# Designing a minibinder against a spore-associated protein from Nocardiopsaceae

A site built mostly from beta strands poses an awkward chemical problem. On this spore-associated protein from Nocardiopsaceae, aromatic rings lie among small residues and charges of both signs. A binder has to cover nonpolar surface without stripping water from polar groups that it cannot pair with.

Target sequence: MLVVVSPTAAQGADPQAVCNQKDTNANDYVKVNDAAVPNGKGTVYLYFSNGTGSNCAITIGNVSGSTYMDVGLRRESDGASKWDDGNFSEYAGPVYLDADNICVDWTGAVGDRSVTVKKSNCDGSGG

Starting binder, 94 residues: DSKELRVYLKDKNGEEGYIDIDFDLDKMFLKDLNGNHIDDQNSTLHKAFSEILWKFLDLDHSNPKLLEKIKKKLKKYIKYYAKKYGIEVEIIEL

Computed backbone of the complex, before any changes:
């Protein structure tokens, strides 16, 4: 466990703080779901802003060094979606999508492993 | 038949790449011809890729008896979105 600073921002990335920091229209994101990327590769998180009705999805990697990562978020009502991918050392995203009382689908990958959750958070606990 | 597809792409500006599709891992990757991931969201190839990916994720991959039917549906989506973005495609079964 490192008490001393992780200089590359990879260690201890706080998905809630990132969701709040990167959205210029909301800072009240709370966690409403998560899903493990298989083989311990990482976790995809879903956050929701009650103040705006916006969802934030972010994939946090649990790997050393830079690797392919992605995150996607789709609103079921009309199929609108957001996506981020690249070679990252800490996280992909965040991506934002308005969906208040609307099911969302969300997905994330780290390396060659992925997880997808469909028809999620339909009833006002995010999405 | 094959559990992998490779979809070569070329847009109107000459940007080239390919999508690797793995039905066992339920994953797609967009790469340039050197094998590096294309992650530029302003790229026409990337825009088409992201729409195709969501259609791929919509298909029910749980029944291996349906693999050929699923591949056929996905090829239709690939051709549709390639046309939407003005992209030439060549689909190879691996």

Every structure and outcome here reflects a computed picture of the interface, and none was measured in a laboratory. Each variant is made from the incumbent, the best design up to that point, and is compared with it.

1. D39T+L53F is expected to be a far stronger binder than the start and becomes the incumbent. In a binder loop, T39 keeps the aspartate's contacts with target D85 and G86 and adds Y68. In the first helix, F53 lies against target W83, as leucine does, and also reaches T107. Elsewhere, binder D26 and K27 gain hydrogen bonds to target T116 and T107, respectively. Removing a negative charge beside D85 and offering W83 an aromatic partner are both plausible gains, but their contributions cannot be separated here.

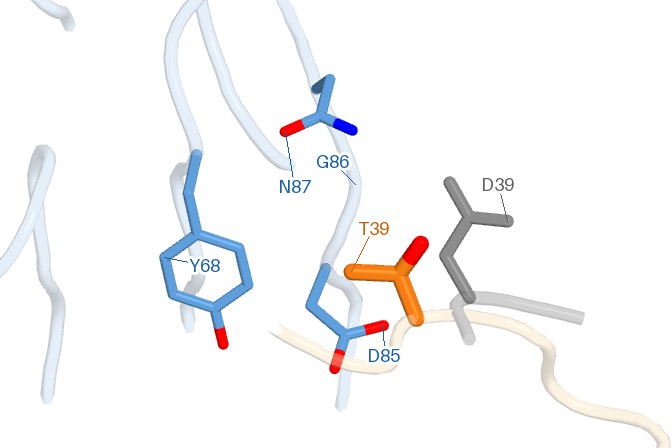
D39T is shown with the old side chain in gray, the new one in orange, and target Y68, D85, G86 and N87 in blue. Throughout, dashed lines are the polar contacts of just the one model drawn; only those that persist from model to model count as bonds in the text.

2. With F53G+L59E, the prediction is a weaker binder, so neither mutation is kept. Glycine gives up the ring's contacts with target W83 and T107. Binder loop position 59 goes from grazing target K118 to making a backbone hydrogen bond with it. Lost aromatic packing is a likely cost, although this pair does not isolate it.

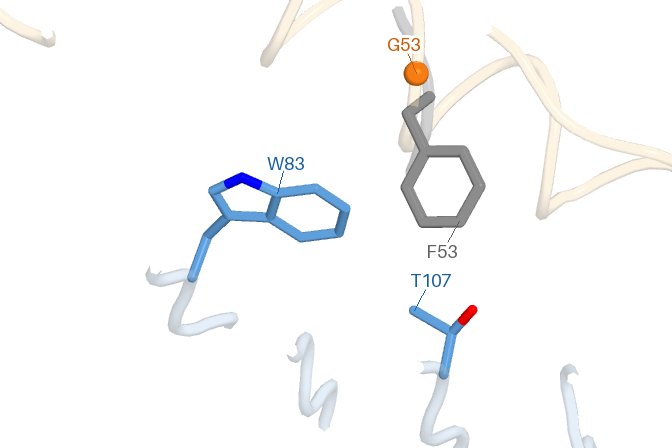
The F53G mutation appears beside target W83 and T107.

3. W54R is expected to bind about as well as the incumbent, which stays in place. On the binder's first helix, tryptophan covers target G72, L73, R74, S81 and W83 and hydrogen bonds to S81, whereas arginine only rests against S81. Binder L57 and D58 pick up packing against target R74, which may offset the smaller footprint.

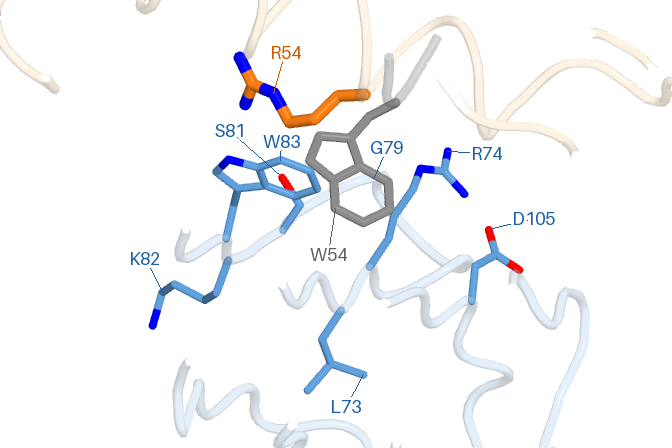
W54R is drawn among target residues including L73, R74, S81, W83 and D105.

4. F29V yields what is expected to be a much weaker binder and is set aside. From the binder's third strand, phenylalanine spans target Y68, A109 and D112, while valine scarcely reaches Y68. Binder K31 and H37 also lose their polar links to target D112. Valine is hydrophobic and suits a strand, but it seems unable to replace the ring's broad face.

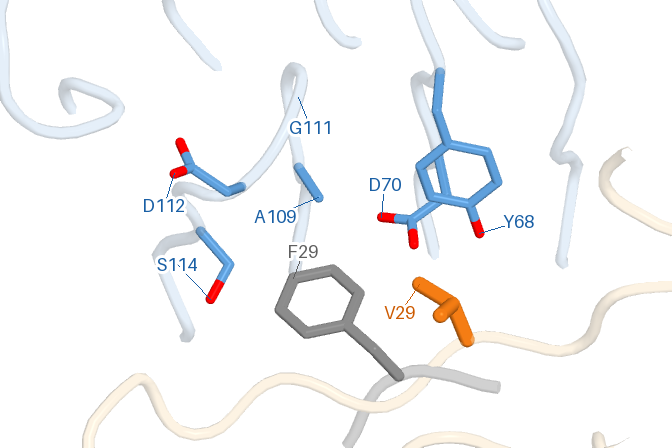
The view of F29V includes target Y68, A109 and D112.

5. For W54E+L57E, a far weaker binder is expected, and the incumbent stands. In the incumbent's helix, W54 covers the patch around target R74 and S81, and L57 meets target T116 and K118. The variant cannot be placed reliably on the target, so its contacts are unknown. Exchanging two hydrophobic side chains for carboxylates probably makes this face costly to bury, but neither mutation can be blamed alone.

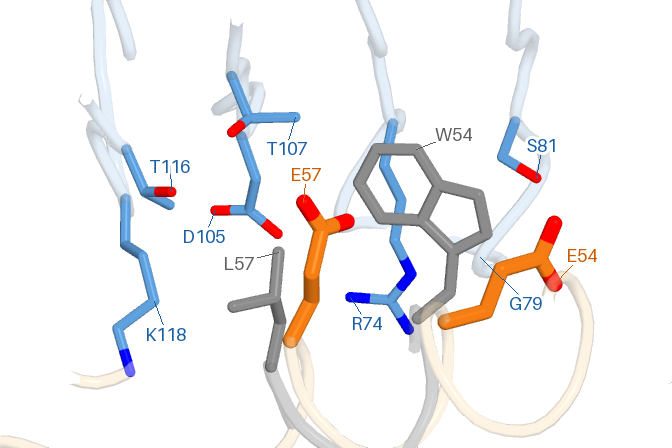
W54E+L57E is overlaid on the earlier design's pose, near target R74, S81, D105, T116 and K118.

6. H37R is predicted to make a much weaker binder and is dropped. Both side chains at this binder loop position touch target Y68, but only histidine hydrogen bonds to target D112. The links from binder D26 and K27 to target T116 and T107 also disappear. Arginine's charge might seem ideal near an aspartate, yet the compact ring apparently fits the space better.

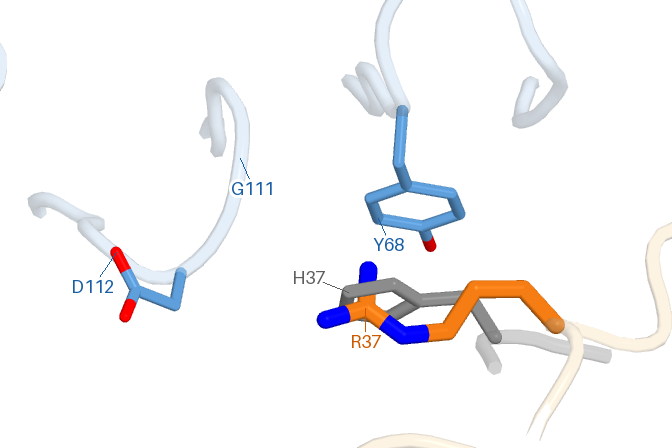
H37R is shown with target Y68, G111 and D112.

7. A weaker binder is expected from F29M, so phenylalanine stays. Methionine holds on to target D112 but loses Y68 and A109, and binder K27 loses its salt bridge to target D70. A long, flexible chain may stand in for part of the ring without reproducing its flat surface.

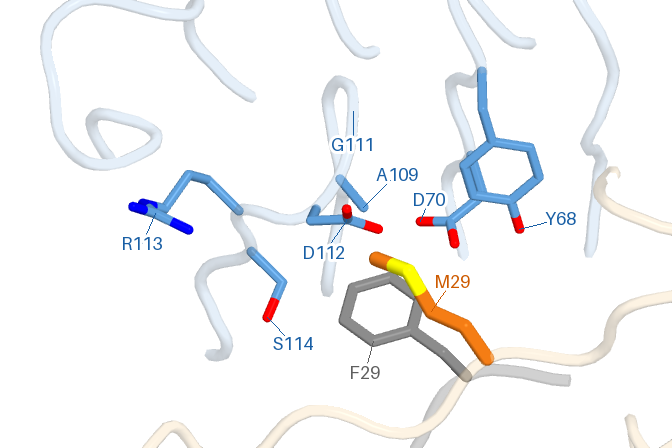
Target Y68, D70, A109 and D112 are among the residues drawn around F29M.

8. D26E is expected to be a weaker binder and is not carried forward. In the binder's third strand, aspartate sits against target T116 and hydrogen bonds to it through the backbone, whereas glutamate makes no lasting contact. The charge is unchanged, so the extra methylene presumably disturbs the local fit. Even a backbone bond can depend on the side chain attached.

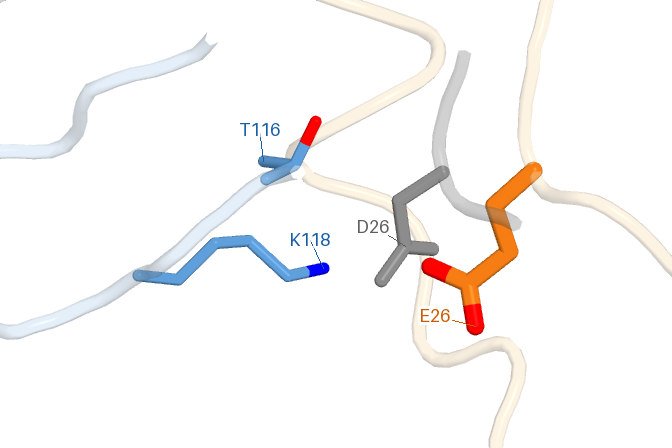
D26E appears next to target T116 and K118.

9. With F29I, the design is expected to be a far weaker binder, leaving the incumbent unchanged. Isoleucine keeps none of the ring's contacts with target Y68, A109 and D112. Like valine, it branches at the beta carbon, and their shared result suggests that bulk near the backbone cannot substitute for reach.

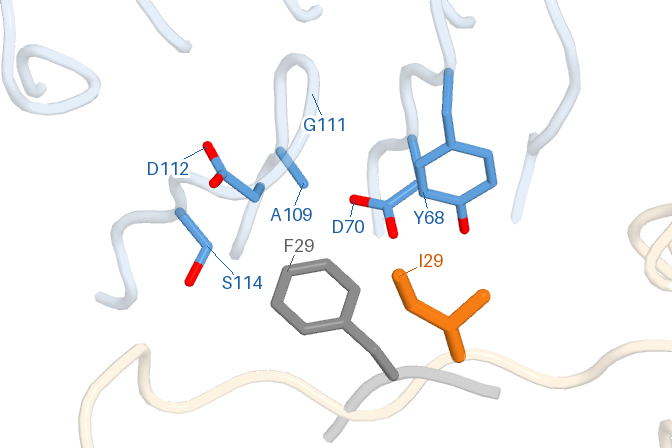
F29I is pictured with target residues including Y68, A109 and D112.

10. I38H leaves predicted binding essentially unchanged and is not adopted. Either side chain at this binder loop position only brushes target D85. Some contacts shift elsewhere, but the position itself seems too peripheral for this change in polarity to matter.

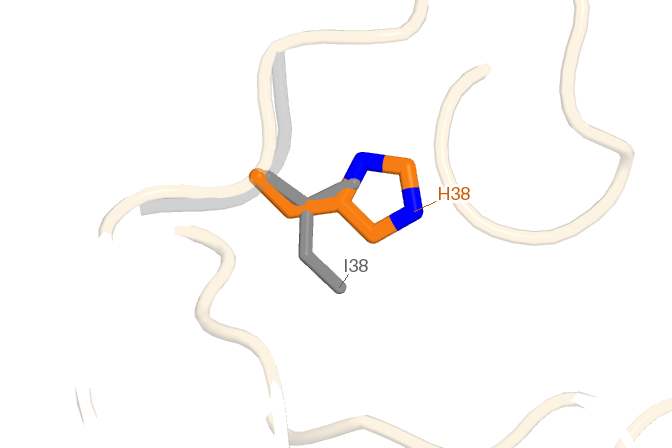
I38H is shown alone, with no target residue near enough to draw.

11. S50R is expected to be a stronger binder and takes over as the incumbent. Serine on the binder's first helix has no persistent target contact, while arginine reaches target W83. Binder Q41 also gains packing against W83 and a hydrogen bond to its backbone. Arginine's long chain and flat, charged tip both suit an indole ring, so better coverage of W83 is a reasonable explanation.

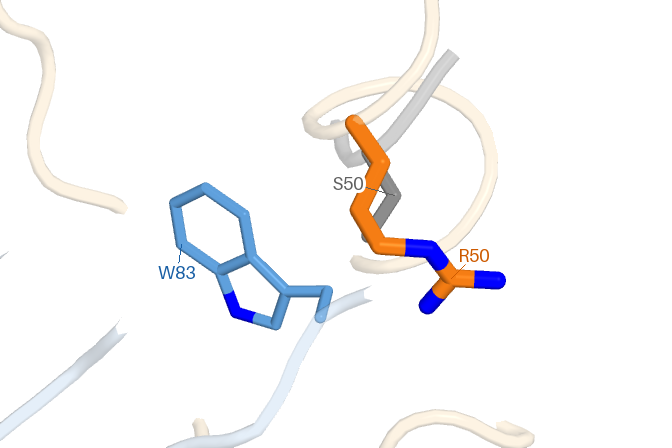
S50R is drawn beside target W83.

12. F29H should bind about as well as the new incumbent, by prediction, and F29 is retained. Histidine keeps the contact with target Y68 but not those with A109 and D112, while binder W54 and L57 gain contact with target T107. Although the background now includes R50, the contrast with valine, isoleucine and methionine suggests that a flat ring matters more here than hydrophobicity.

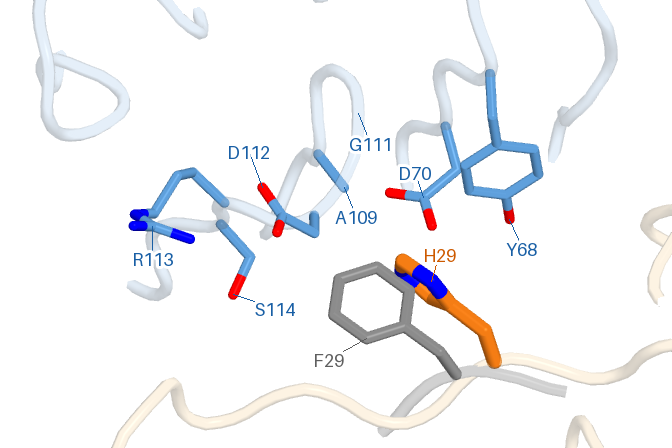
The close-up of F29H includes target Y68, A109 and D112.

13. F53G, on its own, is expected to produce a much weaker binder and is discarded. Packing against target W83 and T107 vanishes, and binder Q41 and F49 stop packing against W83 too. A new salt bridge from binder R50 to target D85 does not make up for this. The ring probably organizes its neighbors around W83, and glycine may also loosen the helix.

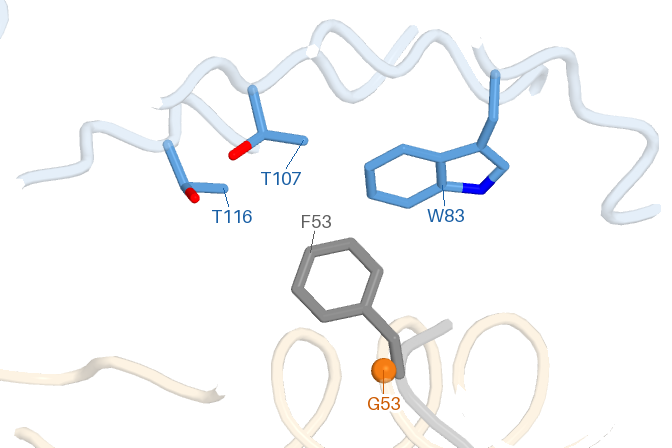
F53G is shown with target W83, T107 and T116.

14. The expectation for H46I is a weaker binder, so histidine remains. From the binder's first helix, H46 hydrogen bonds to target D85, which isoleucine only skims. Binder Q41 also lets go of target W83. A nonpolar side chain cannot donate a hydrogen bond to a carboxylate, which likely contributes to the loss even though binder R50 now pairs with D85.

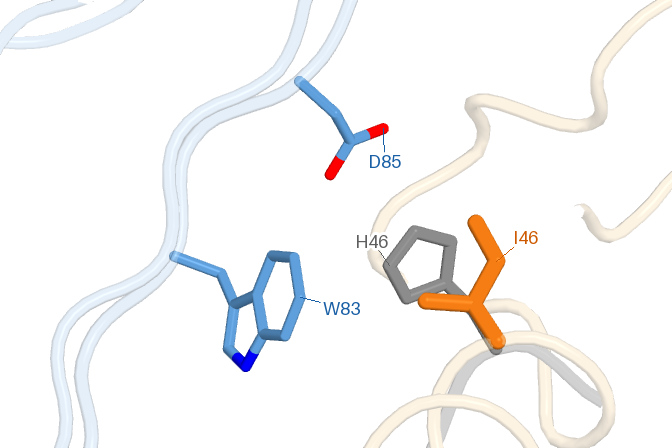
H46I appears alongside target W83 and D85.

15. K27T gives what is expected to be a stronger binder and becomes the incumbent. Lysine in the binder's third strand forms a salt bridge with target D70 and lies against T107 and S114, whereas threonine only grazes target D112 and S114. Binder L25 gains contact with target R113, but K31 and H37 lose their polar links to target D112. The contacts do not explain the gain, though threonine's preference for strands may play a part.

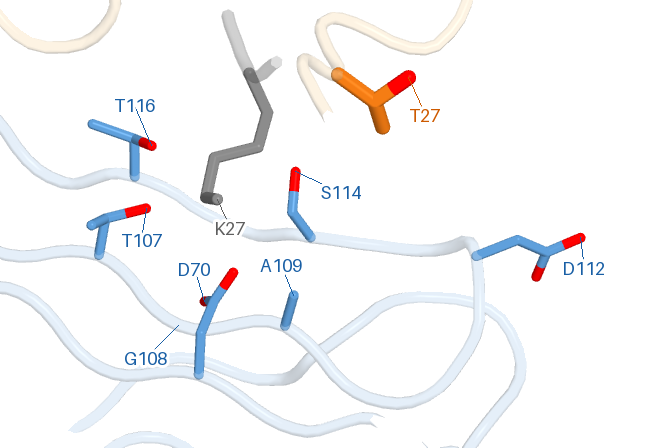
K27T is drawn among target residues including D70, T107, D112 and S114.

16. F53M is expected to be a weaker binder and is not kept. Methionine leaves target W83 and T107 and makes only glancing contact with D70. Binder F49 also loses its packing on W83, and Q41 its hydrogen bond there. Binder R50 gains salt bridges to target D70 and D85, but these are apparently a poor trade for the aromatic cluster.

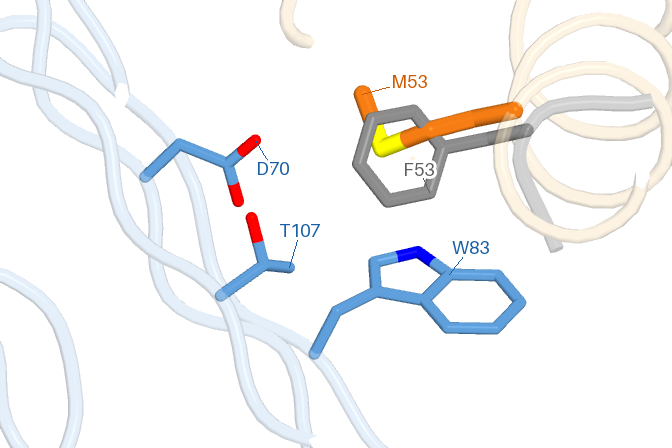
F53M is shown with target D70, W83 and T107.

The best design overall carries K27T+D39T+S50R+L53F. It is expected to be a far stronger binder than the start, and its interface is modelled with confidence.

Final sequence: DSKELRVYLKDKNGEEGYIDIDFDLDTMFLKDLNGNHITDQNSTLHKAFREIFWKFLDLDHSNPKLLEKIKKKLKKYIKYYAKKYGIEVEIIEL

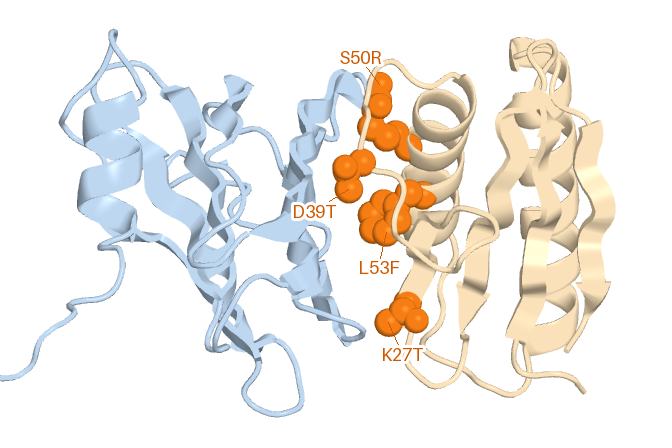
The whole final complex is shown with the target in pale blue, the binder in pale orange, and side chains that differ from the start as orange spheres.

The predictions favor a binder that covers both of the site's aromatic residues. Target W83 is surrounded by binder Q41, F49, R50, F53 and W54. Within that group, phenylalanine at 53 does better than methionine or glycine, and arginine at 50 does better than serine. Target Y68 is met by binder F29, H37 and T39. Position 29 appears to need a flat ring, either phenylalanine or histidine, and position 37 strongly prefers histidine to arginine. Neutral threonine at 39 belongs to the favored design, although it is never tested alone.

Around these clusters, the predictions favor a hydrogen-bonding histidine at binder position 46 facing target D85, the shorter acid at 26, and threonine over lysine at 27. Binder W54 has a broad footprint yet tolerates arginine. The changes to avoid are aliphatic side chains at 29, especially beta-branched ones, loss of the ring at 53, and glutamates at 54 and 57 together. On this target, added salt bridges are not predicted to compensate for lost packing around W83.